Designing a minibinder for a putative anti-sigma-factor antagonist

The binder covers a largely helical surface of the putative anti-sigma-factor antagonist from Megalodesulfovibrio gigas. Serines and a glycine lie among hydrophobic side chains there, with a histidine and several charged residues nearby.

Target sequence: MVTHRLVMTENIVAATVSALRQAAEQAMDSGATRLQLDLARVQDLDSVGLSVLIGISMSLQRAGGALELYNVRDEVFDIIHSMRLDKHFQVHRFPTERDATSS

Starting binder sequence: SIKKLVKKLVKLAKELEKQKSEELEQIAFVIEYIAEFYEEVEENPENYEEDLKDLKKQVKFLYDVIKTIGDKDNPVEQEVIEVYKKIMKEN

Folding the sequences together gives this model.
Amino acid sequence: MVTHRLVMTENIVAATVSALRQAAEQAMDSGATRLQLDLARVQDLDSVGLSVLIGISMSLQRAGGALELYNVRDEVFDIIHSMRLDKHFQVHRFPTERDATSS
Amino acid sequence: SIKKLVKKLVKLAKELEKQKSEELEQIAFVIEYIAEFYEEVEENPENYEEDLKDLKKQVKFLYDVIKTIGDKDNPVEQEVIEVYKKIMKEN
């Protein structure tokens, strides 16, 4: 199993998502079966962006792997969860202020 | 029935994939996800009412994707929209 990690520098929306699609295709063409996306800087996810994530996840599952999302902010998680995609993607939430120990 | 409508969506997804368009392939992937979700609904029918509400959310999401990236002149996409409307009317 070959893991590839991507750090997202832009939101996952129609205007910006083609770079993610291309990077994921290149990783899978290079043999990656597990793709880890760091979403710490992602604050917005629209329907086209989500459809691209679905396509990536399904392609990885066909290869016996998975799509994994890390540092998922509450706003983005709510969208994913409302579509029941948190069972389809492996989603790791971004720590909130309540989860972060600060006084 | 919901089952027949989902099967029709899958057939339409295969037709969209044949058209070799990045946008249409994306629409087809959303349909394939919905079909996978529905298979789980059938395997666990005790949660059907809640799962039907979630299915309708997913089909509405499919409609939004079509409205955003679809081709209004594509008759296969129009058939998908008609199936969406029928699913939204099901109880």
């Amino acid at each position: 199993m070959v893991t590839h990690r991507l750090v997202m520098t832009e939101n996952i929306v129609a205007a910006t998502v083609s770079a993610l699609r291309q990077a994921a295709e290149q990783a899978m063409d290079s043999g990656a079966t597990r793709l880890q996306l760091d979403l710490a800087r992602v604050q917005d996810l629209d329907s086209v962006g989500l459809s691209v994530l679905i396509g990536i996840s399904m392609s990885l599952q066909r290869a016996g792997g998975a799509l994994e999302l890390y540092n998922v902010r509450d706003e983005v998680f709510d969208i994913i969860h409302s579509m029941r995609l948190d069972k389809h993607f492996q989603v790791h939430r971004f720590p909130t202020e309540r989860d972060a120990t600060s006084s | 029935s919901i089952k027949k409508l989902v099967k029709k969506l899958v057939k339409l997804a295969k037709e969209l994939e044949k058209q070799k368009s990045e946008e249409l392939e994306q629409i087809a992937f959303v349909i394939e996800y919905i079909a996978e979700f529905y298979e789980e609904v059938e395997e666990n029918p005790e949660n059907y009412e809640e799962d039907l509400k979630d299915l309708k959310k997913q089909v509405k999401f499919l409609y939004d994707v079509i409205k955003t990236i679809g081709d209004k002149d594509n008759p296969v996409e129009q058939e998908v929209i008609e199936v969406y409307k029928k699913i939204m009317k099901e109880n």

Every structure and binding outcome described here comes from computational prediction, not measurement. Each design makes substitutions in the template, meaning the best binder so far, whose second and third helices face the target.

1. Should I prioritize Phe29Ile with Phe37Gln, replacing helix 2 rings that rest on target Gly55 and Arg84, respectively? There is no particular reason to, as predicted binding is about unchanged, and the template stays. Ile29 touches target Ile54 and Gly55, while Gln37 finds no steady partner. Binder Glu32 and Gln58 also lose contacts, so gains and losses may cancel.

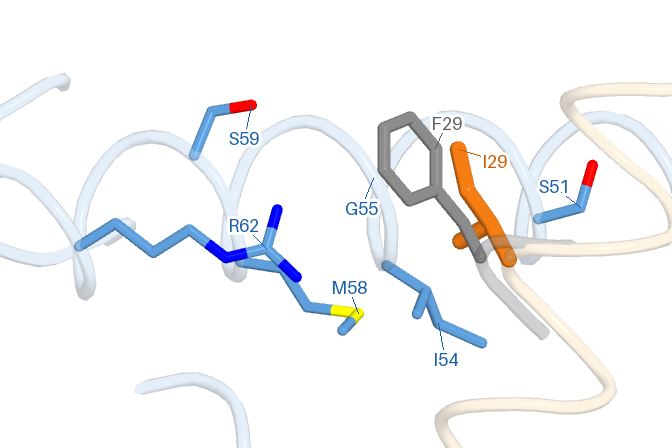
Phe29Ile near target Ile54, Gly55 and Met58, with the old side chain gray, the new one orange and target residues blue. In every panel, a dashed line is a polar contact in that particular model; the description keeps to bonds found in a majority of the models.

2. Binder Glu22, on helix 2, forms a salt bridge with target Arg21, and binder Phe29 covers target Gly55. Does Glu22Tyr with Phe29Leu reduce the hold? Yes, the predicted hold is reduced. The binder cannot be placed on the target with confidence, so there are no contacts to explain why.

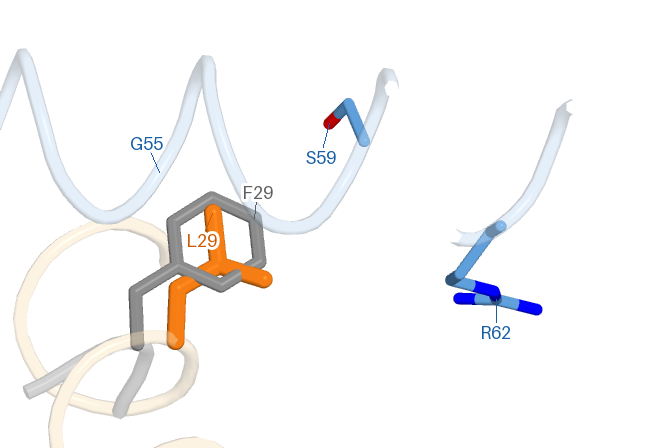
Phe29Leu beside target Gly55, Ser59 and Arg62.

3. Binder Phe61, on helix 3, nestles among target Ser47, Leu50, Ser51, Ile54 and Met83. Can Phe61Tyr, with Glu22Trp replacing the partner of target Arg21, out-bind the template? No, it is predicted to fall short. No reliable bound arrangement emerges. Burying a hydroxyl could be costly, but the bulky tryptophan may equally be responsible.

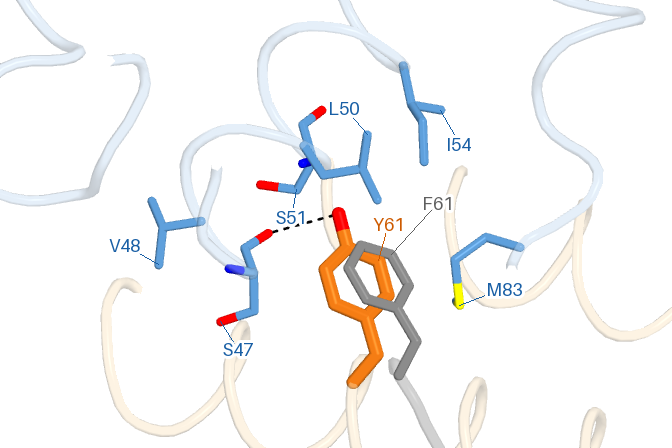
Phe61Tyr among target Ser47, Leu50, Ser51, Ile54 and Met83.

4. Is Glu22Lys with Asp64Val worth prioritizing, when the old acids pair with target Arg21 and hydrogen-bond to target Ser47, respectively? Not especially, since computed binding is much the same, and neither is kept. Lys22 forms a salt bridge with target Glu25 instead, and Val64 only grazes target Ser47. One ion pair may simply stand in for another.

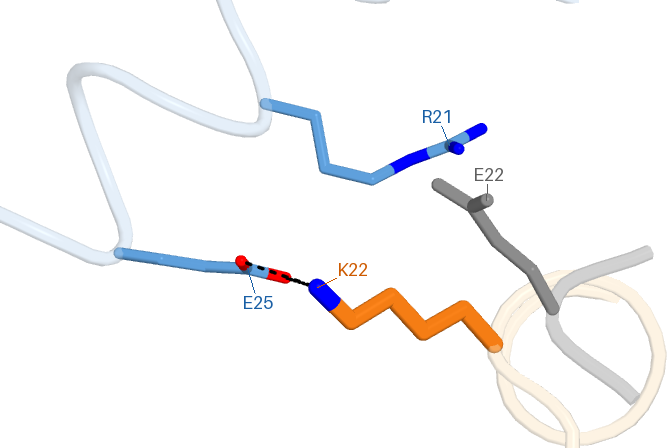
Glu22Lys with target Arg21 and Glu25.

5. Binder Glu36 brushes target Met58 and His88, while binder Phe61 occupies the patch around target Leu50, Ile54 and Met83. Does Glu36Ile with Phe61Met loosen the hold? No, the predicted hold becomes far firmer, and this design becomes the template. Met61 keeps the ring's partners except target Ser51, Ile36 remains marginal, and binder Lys57 now meets target Met83. Flexible methionine may fit the patch better than a rigid ring, though neither substitution is tested alone.

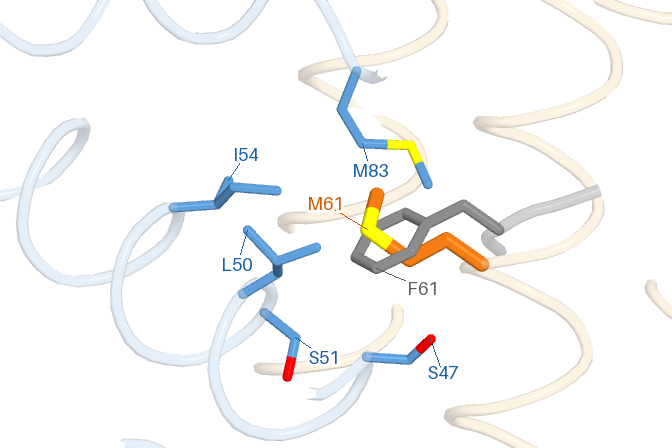
Phe61Met among target Ser47, Leo50, Ile54 and Met83.

6. In this template, Phe29 lies against target Gly55, Met58 and Arg62, and Glu32 touches target Met58 and pairs with target Arg62. Can Phe29Asn with Glu32Lys out-bind it? Yes, it is predicted to, and both carry forward. Asn29 still meets target Gly55 and Met58, and Lys32 keeps the latter contact. Both leave target Arg62, so the contacts offer no clear reason for the gain.

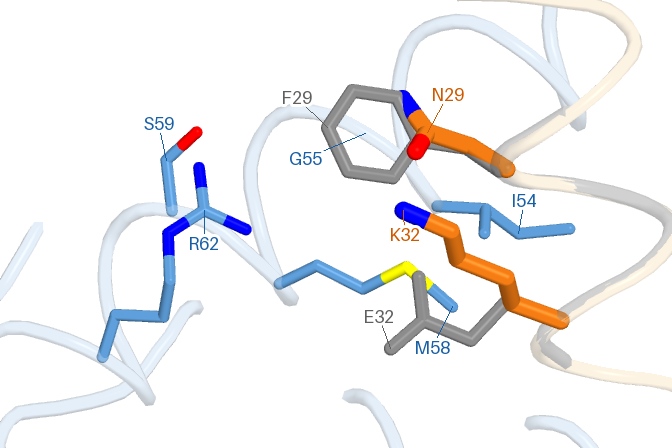
Phe29Asn and Glu32Lys near target Gly55, Met58 and Arg62.

7. Binder Tyr33 lies against target Ile54, Leu85 and His88 and hydrogen-bonds to the backbone of target Met83 and Arg84. Should I prioritize Tyr33Glu, together with Asn29His opposite target Gly55 and Met58? No, deprioritize it, because predicted binding falls. His29 keeps the same partners. Glu33 keeps the ring's neighbors and bonds to target His88 but loses the backbone bonds, a plausible cause.

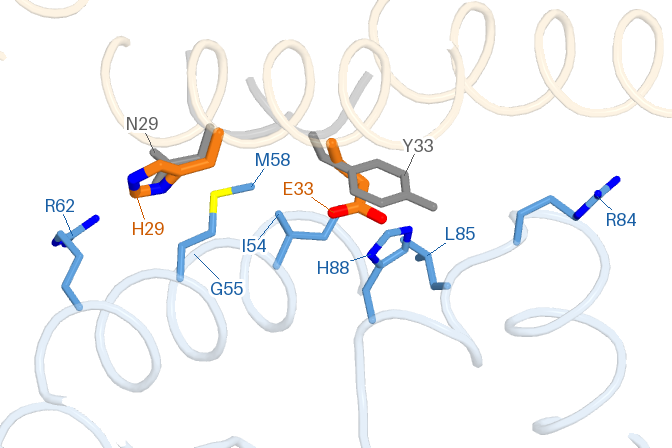
Tyr33Glu and Asn29His with target Ile54, Gly55, Met58, Leu85 and His88.

8. On helix 3, Lys57 touches target Met83, and Val65 sits against target Ser47 and Ser51. Does Lys57Arg with Val65Tyr weaken the grip? Yes, the modelled grip is greatly reduced. Arg57 keeps its partner, and Tyr65 meets target Val48 and Ser51. Despite gains elsewhere, binder Gln26 loses hydrogen bonds to target Arg21 and Ser51, and binder Glu22 loses its salt bridge. The large ring probably crowds a close-fitting region.

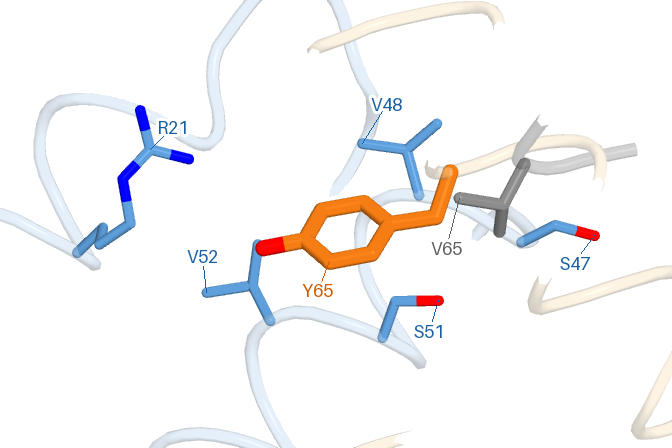
Val65Tyr near target Arg21, Ser47, Val48 and Ser51.

9. Binder Glu22 pairs with target Arg21 but lies near the like-charged target Glu25, while binder Gln58 hydrogen-bonds to the backbone of target Met83. Can Glu22Arg with Gln58Ile out-bind the template? Yes, in the prediction it can, and it becomes the new template. Arg22 forms a salt bridge with target Glu25 and leans on target Arg21 despite their shared charge. Ile58 rests against target Met83. Either the new ion pair or the hydrophobic contact could supply the gain.

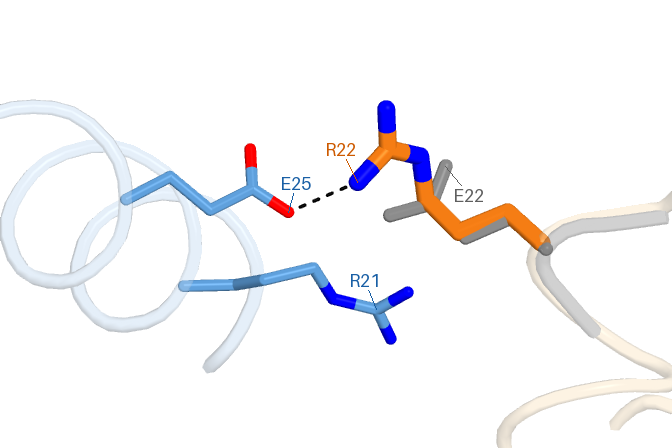
Glu22Arg with target Arg21 and Glu25.

10. Binder Tyr33 bonds to the target backbone at Met83 and Arg84, and binder Glu40 pairs with target Lys87 and hydrogen-bonds to target His88. Does Tyr33Lys with Glu40Gln deserve priority? No, predicted binding falls sharply. Lys33 keeps the ring's neighbors but trades the backbone bonds for a bond to target His88, which Gln40 hardly reaches. Losing those bonds and the salt bridge, while becoming more positive beside a basic target loop, probably hurts the binder.

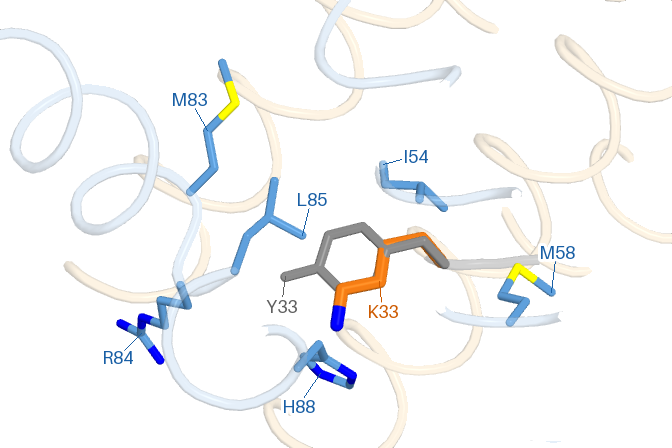
Tyr33Lys beside target Ile54, Met83, Arg84, Leu85 and His88.

11. Does Arg22Leu with Lys32Arg reduce the hold, given that Arg22 engages target Arg21 and Glu25 and Lys32 touches target Met58? No, the computed hold is essentially unaffected, and the template stays. Leu22 merely skims target Arg21, and Arg32 retains target Met58. The salt bridge from binder position 22 therefore looks dispensable.

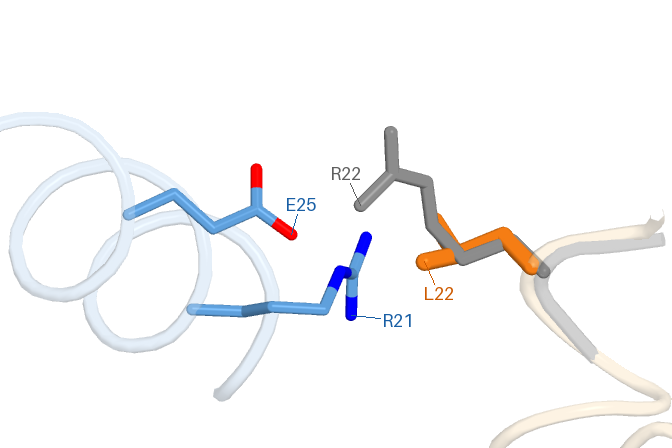
Arg22Leu with target Arg21 and Glu25.

12. Binder Lys32 rests on target Met58, whereas binder Met88, on helix 4, has no lasting target contact. Can Lys32Glu with Met88Lys out-bind the template? No, the prediction is a tie, and neither is kept. Glu32 still touches target Met58, and Lys88 remains uninvolved. Charge seems to matter little at binder position 32, perhaps because the side chain's carbon stem makes the contact.

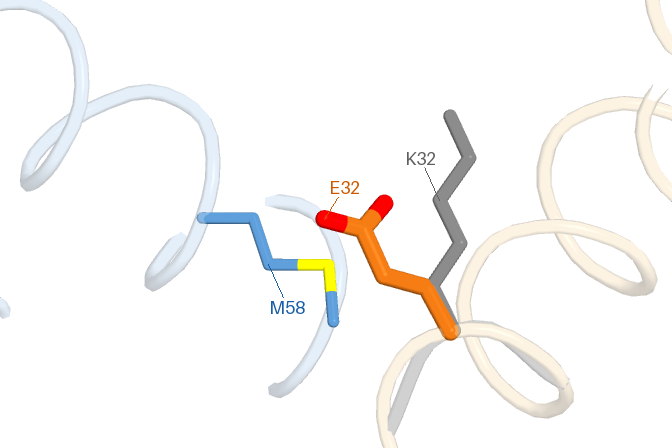
Lys32Glu beside target Met58.

13. Should I prioritize Arg22Asp with Gln26Glu, where Arg22 pairs with target Glu25 and Gln26 lies against and hydrogen-bonds to target Ser51? There is no particular reason to, as expected binding is about level, and the template remains. Asp22 has no steady partner, while Glu26 keeps the hydrogen bond and adds a salt bridge to target Arg21, possibly in compensation.

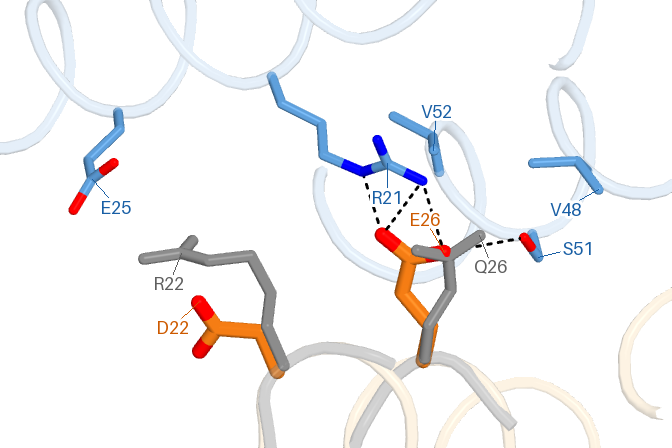
Gln26Glu and Arg22Asp near target Arg21, Glu25 and Ser51.

14. Binder Tyr33 bonds to the target backbone, and binder Met61 contacts target Ser47, Leu50 and Met83. Does Tyr33Phe with Met61Gly loosen the hold? Yes, the predicted hold is far weaker. Lacking the hydroxyl, Phe33 keeps target Ile54 and Leu85 but loses the backbone bonds and target His88. Gly61 scarcely reaches target Ser47, to which binder Asp64 no longer bonds. Both changes plausibly contribute, and glycine may also destabilize the helix.

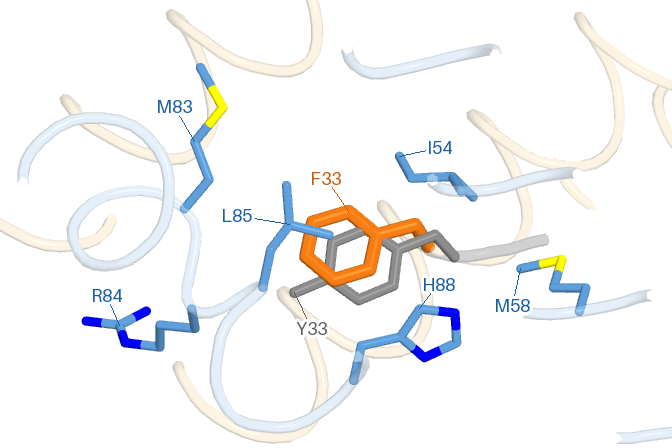
Tyr33Phe with target Ile54, Met83, Arg84, Leu85 and His88.

15. Can Asn29Val with Met61Ile out-bind the template, in which Asn29 touches target Gly55 and Met58 and Met61 touches target Ser47, Leu50 and Met83? No, it falls short in the prediction. Val29 swaps target Met58 for Ile54, and Ile61 keeps methionine's partners, but binder Val65 leaves target Ser51. Both new side chains branch near the backbone, which may alter how the helices sit.

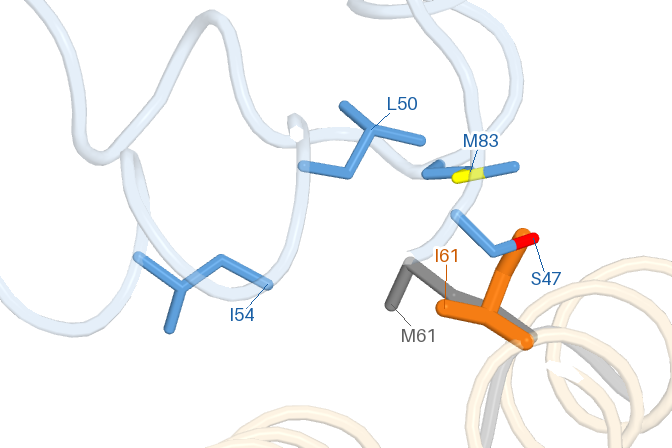
Met61Ile among target Ser47, Leu50, Ile54 and Met83.

16. Is Gln26Tyr with Met61Ala one to prioritize, when Gln26 hydrogen-bonds to target Ser51 and Met61 reaches target Leu50 and Met83? No, computed binding drops steeply. Tyr26 meets target Arg21 and Gly55 and bonds to target Glu25, while Ala61 makes only a backbone hydrogen bond with target Ser51. Binder Ile69 also leaves target Val48. The vacated hydrophobic patch is a likely cost, though the tyrosine may add to it.

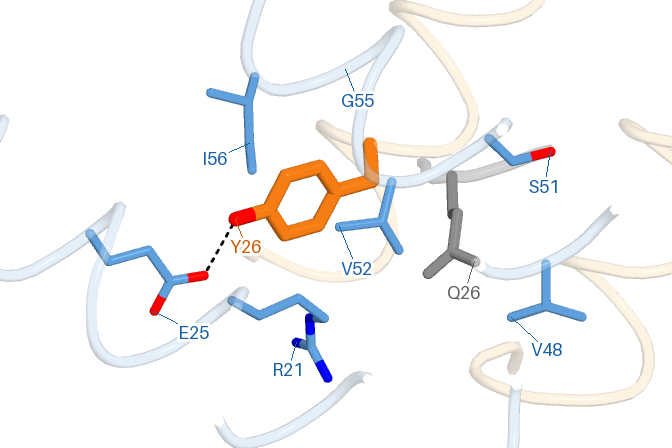
Gln26Tyr near target Arg21, Glu25, Ser51 and Gly55.

17. Binder Arg22 engages target Arg21 and Glu25, and binder Asn29 lies over target Gly55 and Met58. Does Arg22Asn with Asn29Leu reduce the hold? Yes, the predicted hold is much reduced. Asn22 makes no stable contact, and Leu29 keeps only target Met58. Since other designs give up the position 22 salt bridge without penalty, suspicion falls on leucine, which may fit poorly over the target's glycine.

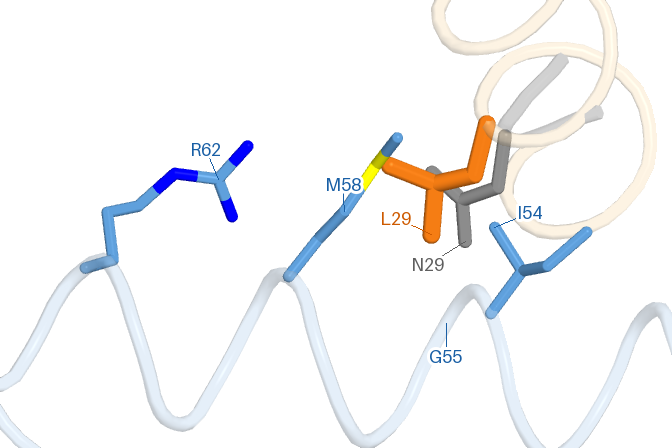
Asn29Leu beside target Ile54, Gly55, Met58 and Arg62.

18. Can Asn29Glu with Tyr33Met out-bind the template, changing the residue over target Gly55 and the one bonded to the backbone of target Met83 and Arg84? No, it is expected to fall short. Glu29 keeps target Gly55 and pairs with target Arg62. Met33 contacts target Ile54, Met58, Leu85 and His88 without the backbone bonds, suggesting that packing alone does not replace tyrosine.

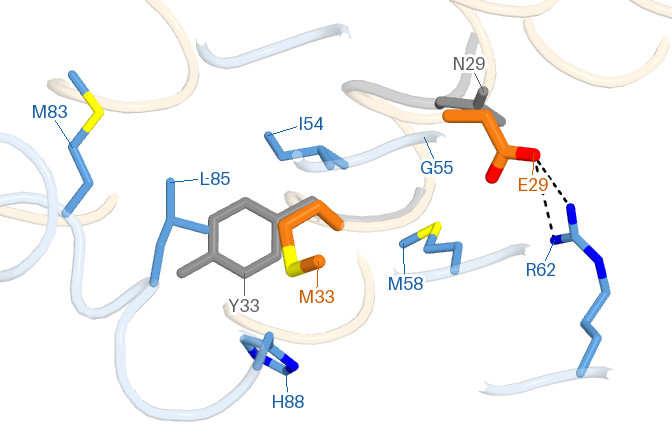
Tyr33Met and Asn29Glu with target Ile54, Gly55, Arg62, Leu85 and His88.

19. Should I prioritize Ile36Glu with Ile69Phe, where Ile36 just brushes target Met58 and His88 and Ile69 rests on target Val48? No, predicted binding falls. Both new residues keep those contacts, but binder Gln26 and Val65 no longer sit snugly against target Ser51. The larger ring may shift the binder, or Ile36 may help in a way its contacts do not reveal.

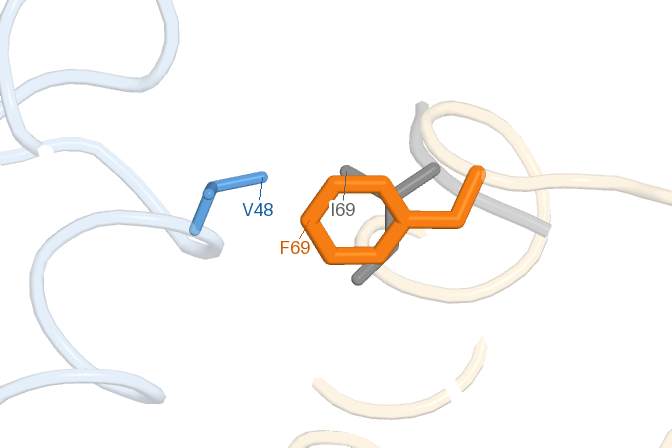
Ile69Phe beside target Val48.

The best design overall is design 9, which carries Glu22Arg, Phe29Asn, Glu32Lys, Glu36Ile, Gln58Ile and Phe61Met. It is predicted to bind far better than the starting binder, and its interface is modelled with confidence.

Final binder sequence: SIKKLVKKLVKLAKELEKQKSRELEQIANVIKYIAIFYEEVEENPENYEEDLKDLKKIVKMLYDVIKTIGDKDNPVEQEVIEVYKKIMKEN

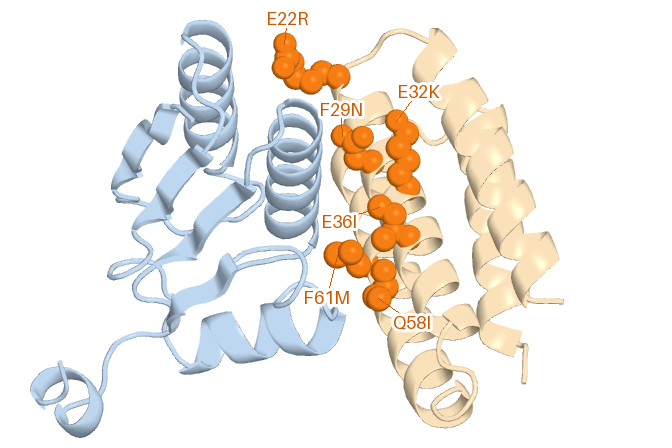
The whole final complex, with the target pale blue, the binder pale orange and side chains that differ from the start as orange spheres.

What does this target want from a binder? Because substitutions come in pairs, each position's role is an inference, but the predictions favor an interface built around binder Tyr33 and Met61. Tyrosine combines packing against target Ile54, Leu85 and His88 with hydrogen bonds to the target backbone. Methionine offers a long, flexible hydrophobic chain to target Leu50 and Met83. Every design that replaces either fares worse.

Around these, the predictions favor compact Asn29 over target Gly55, hydrophobic Ile58 against target Met83, and glutamine or glutamate at binder position 26 to bond with target Ser51. The favored binder also keeps Ile36 and presents acids to the basic target loop, with its Glu40 at target Lys87 and its Asp51 and Asp54 at target Arg84, although those aspartates are never varied. Binder positions 22 and 32 accept either charge. On the binder, the predictions argue against leucine at 29, very small residues at 61, and aromatic rings at 22, 26, 65 or 69.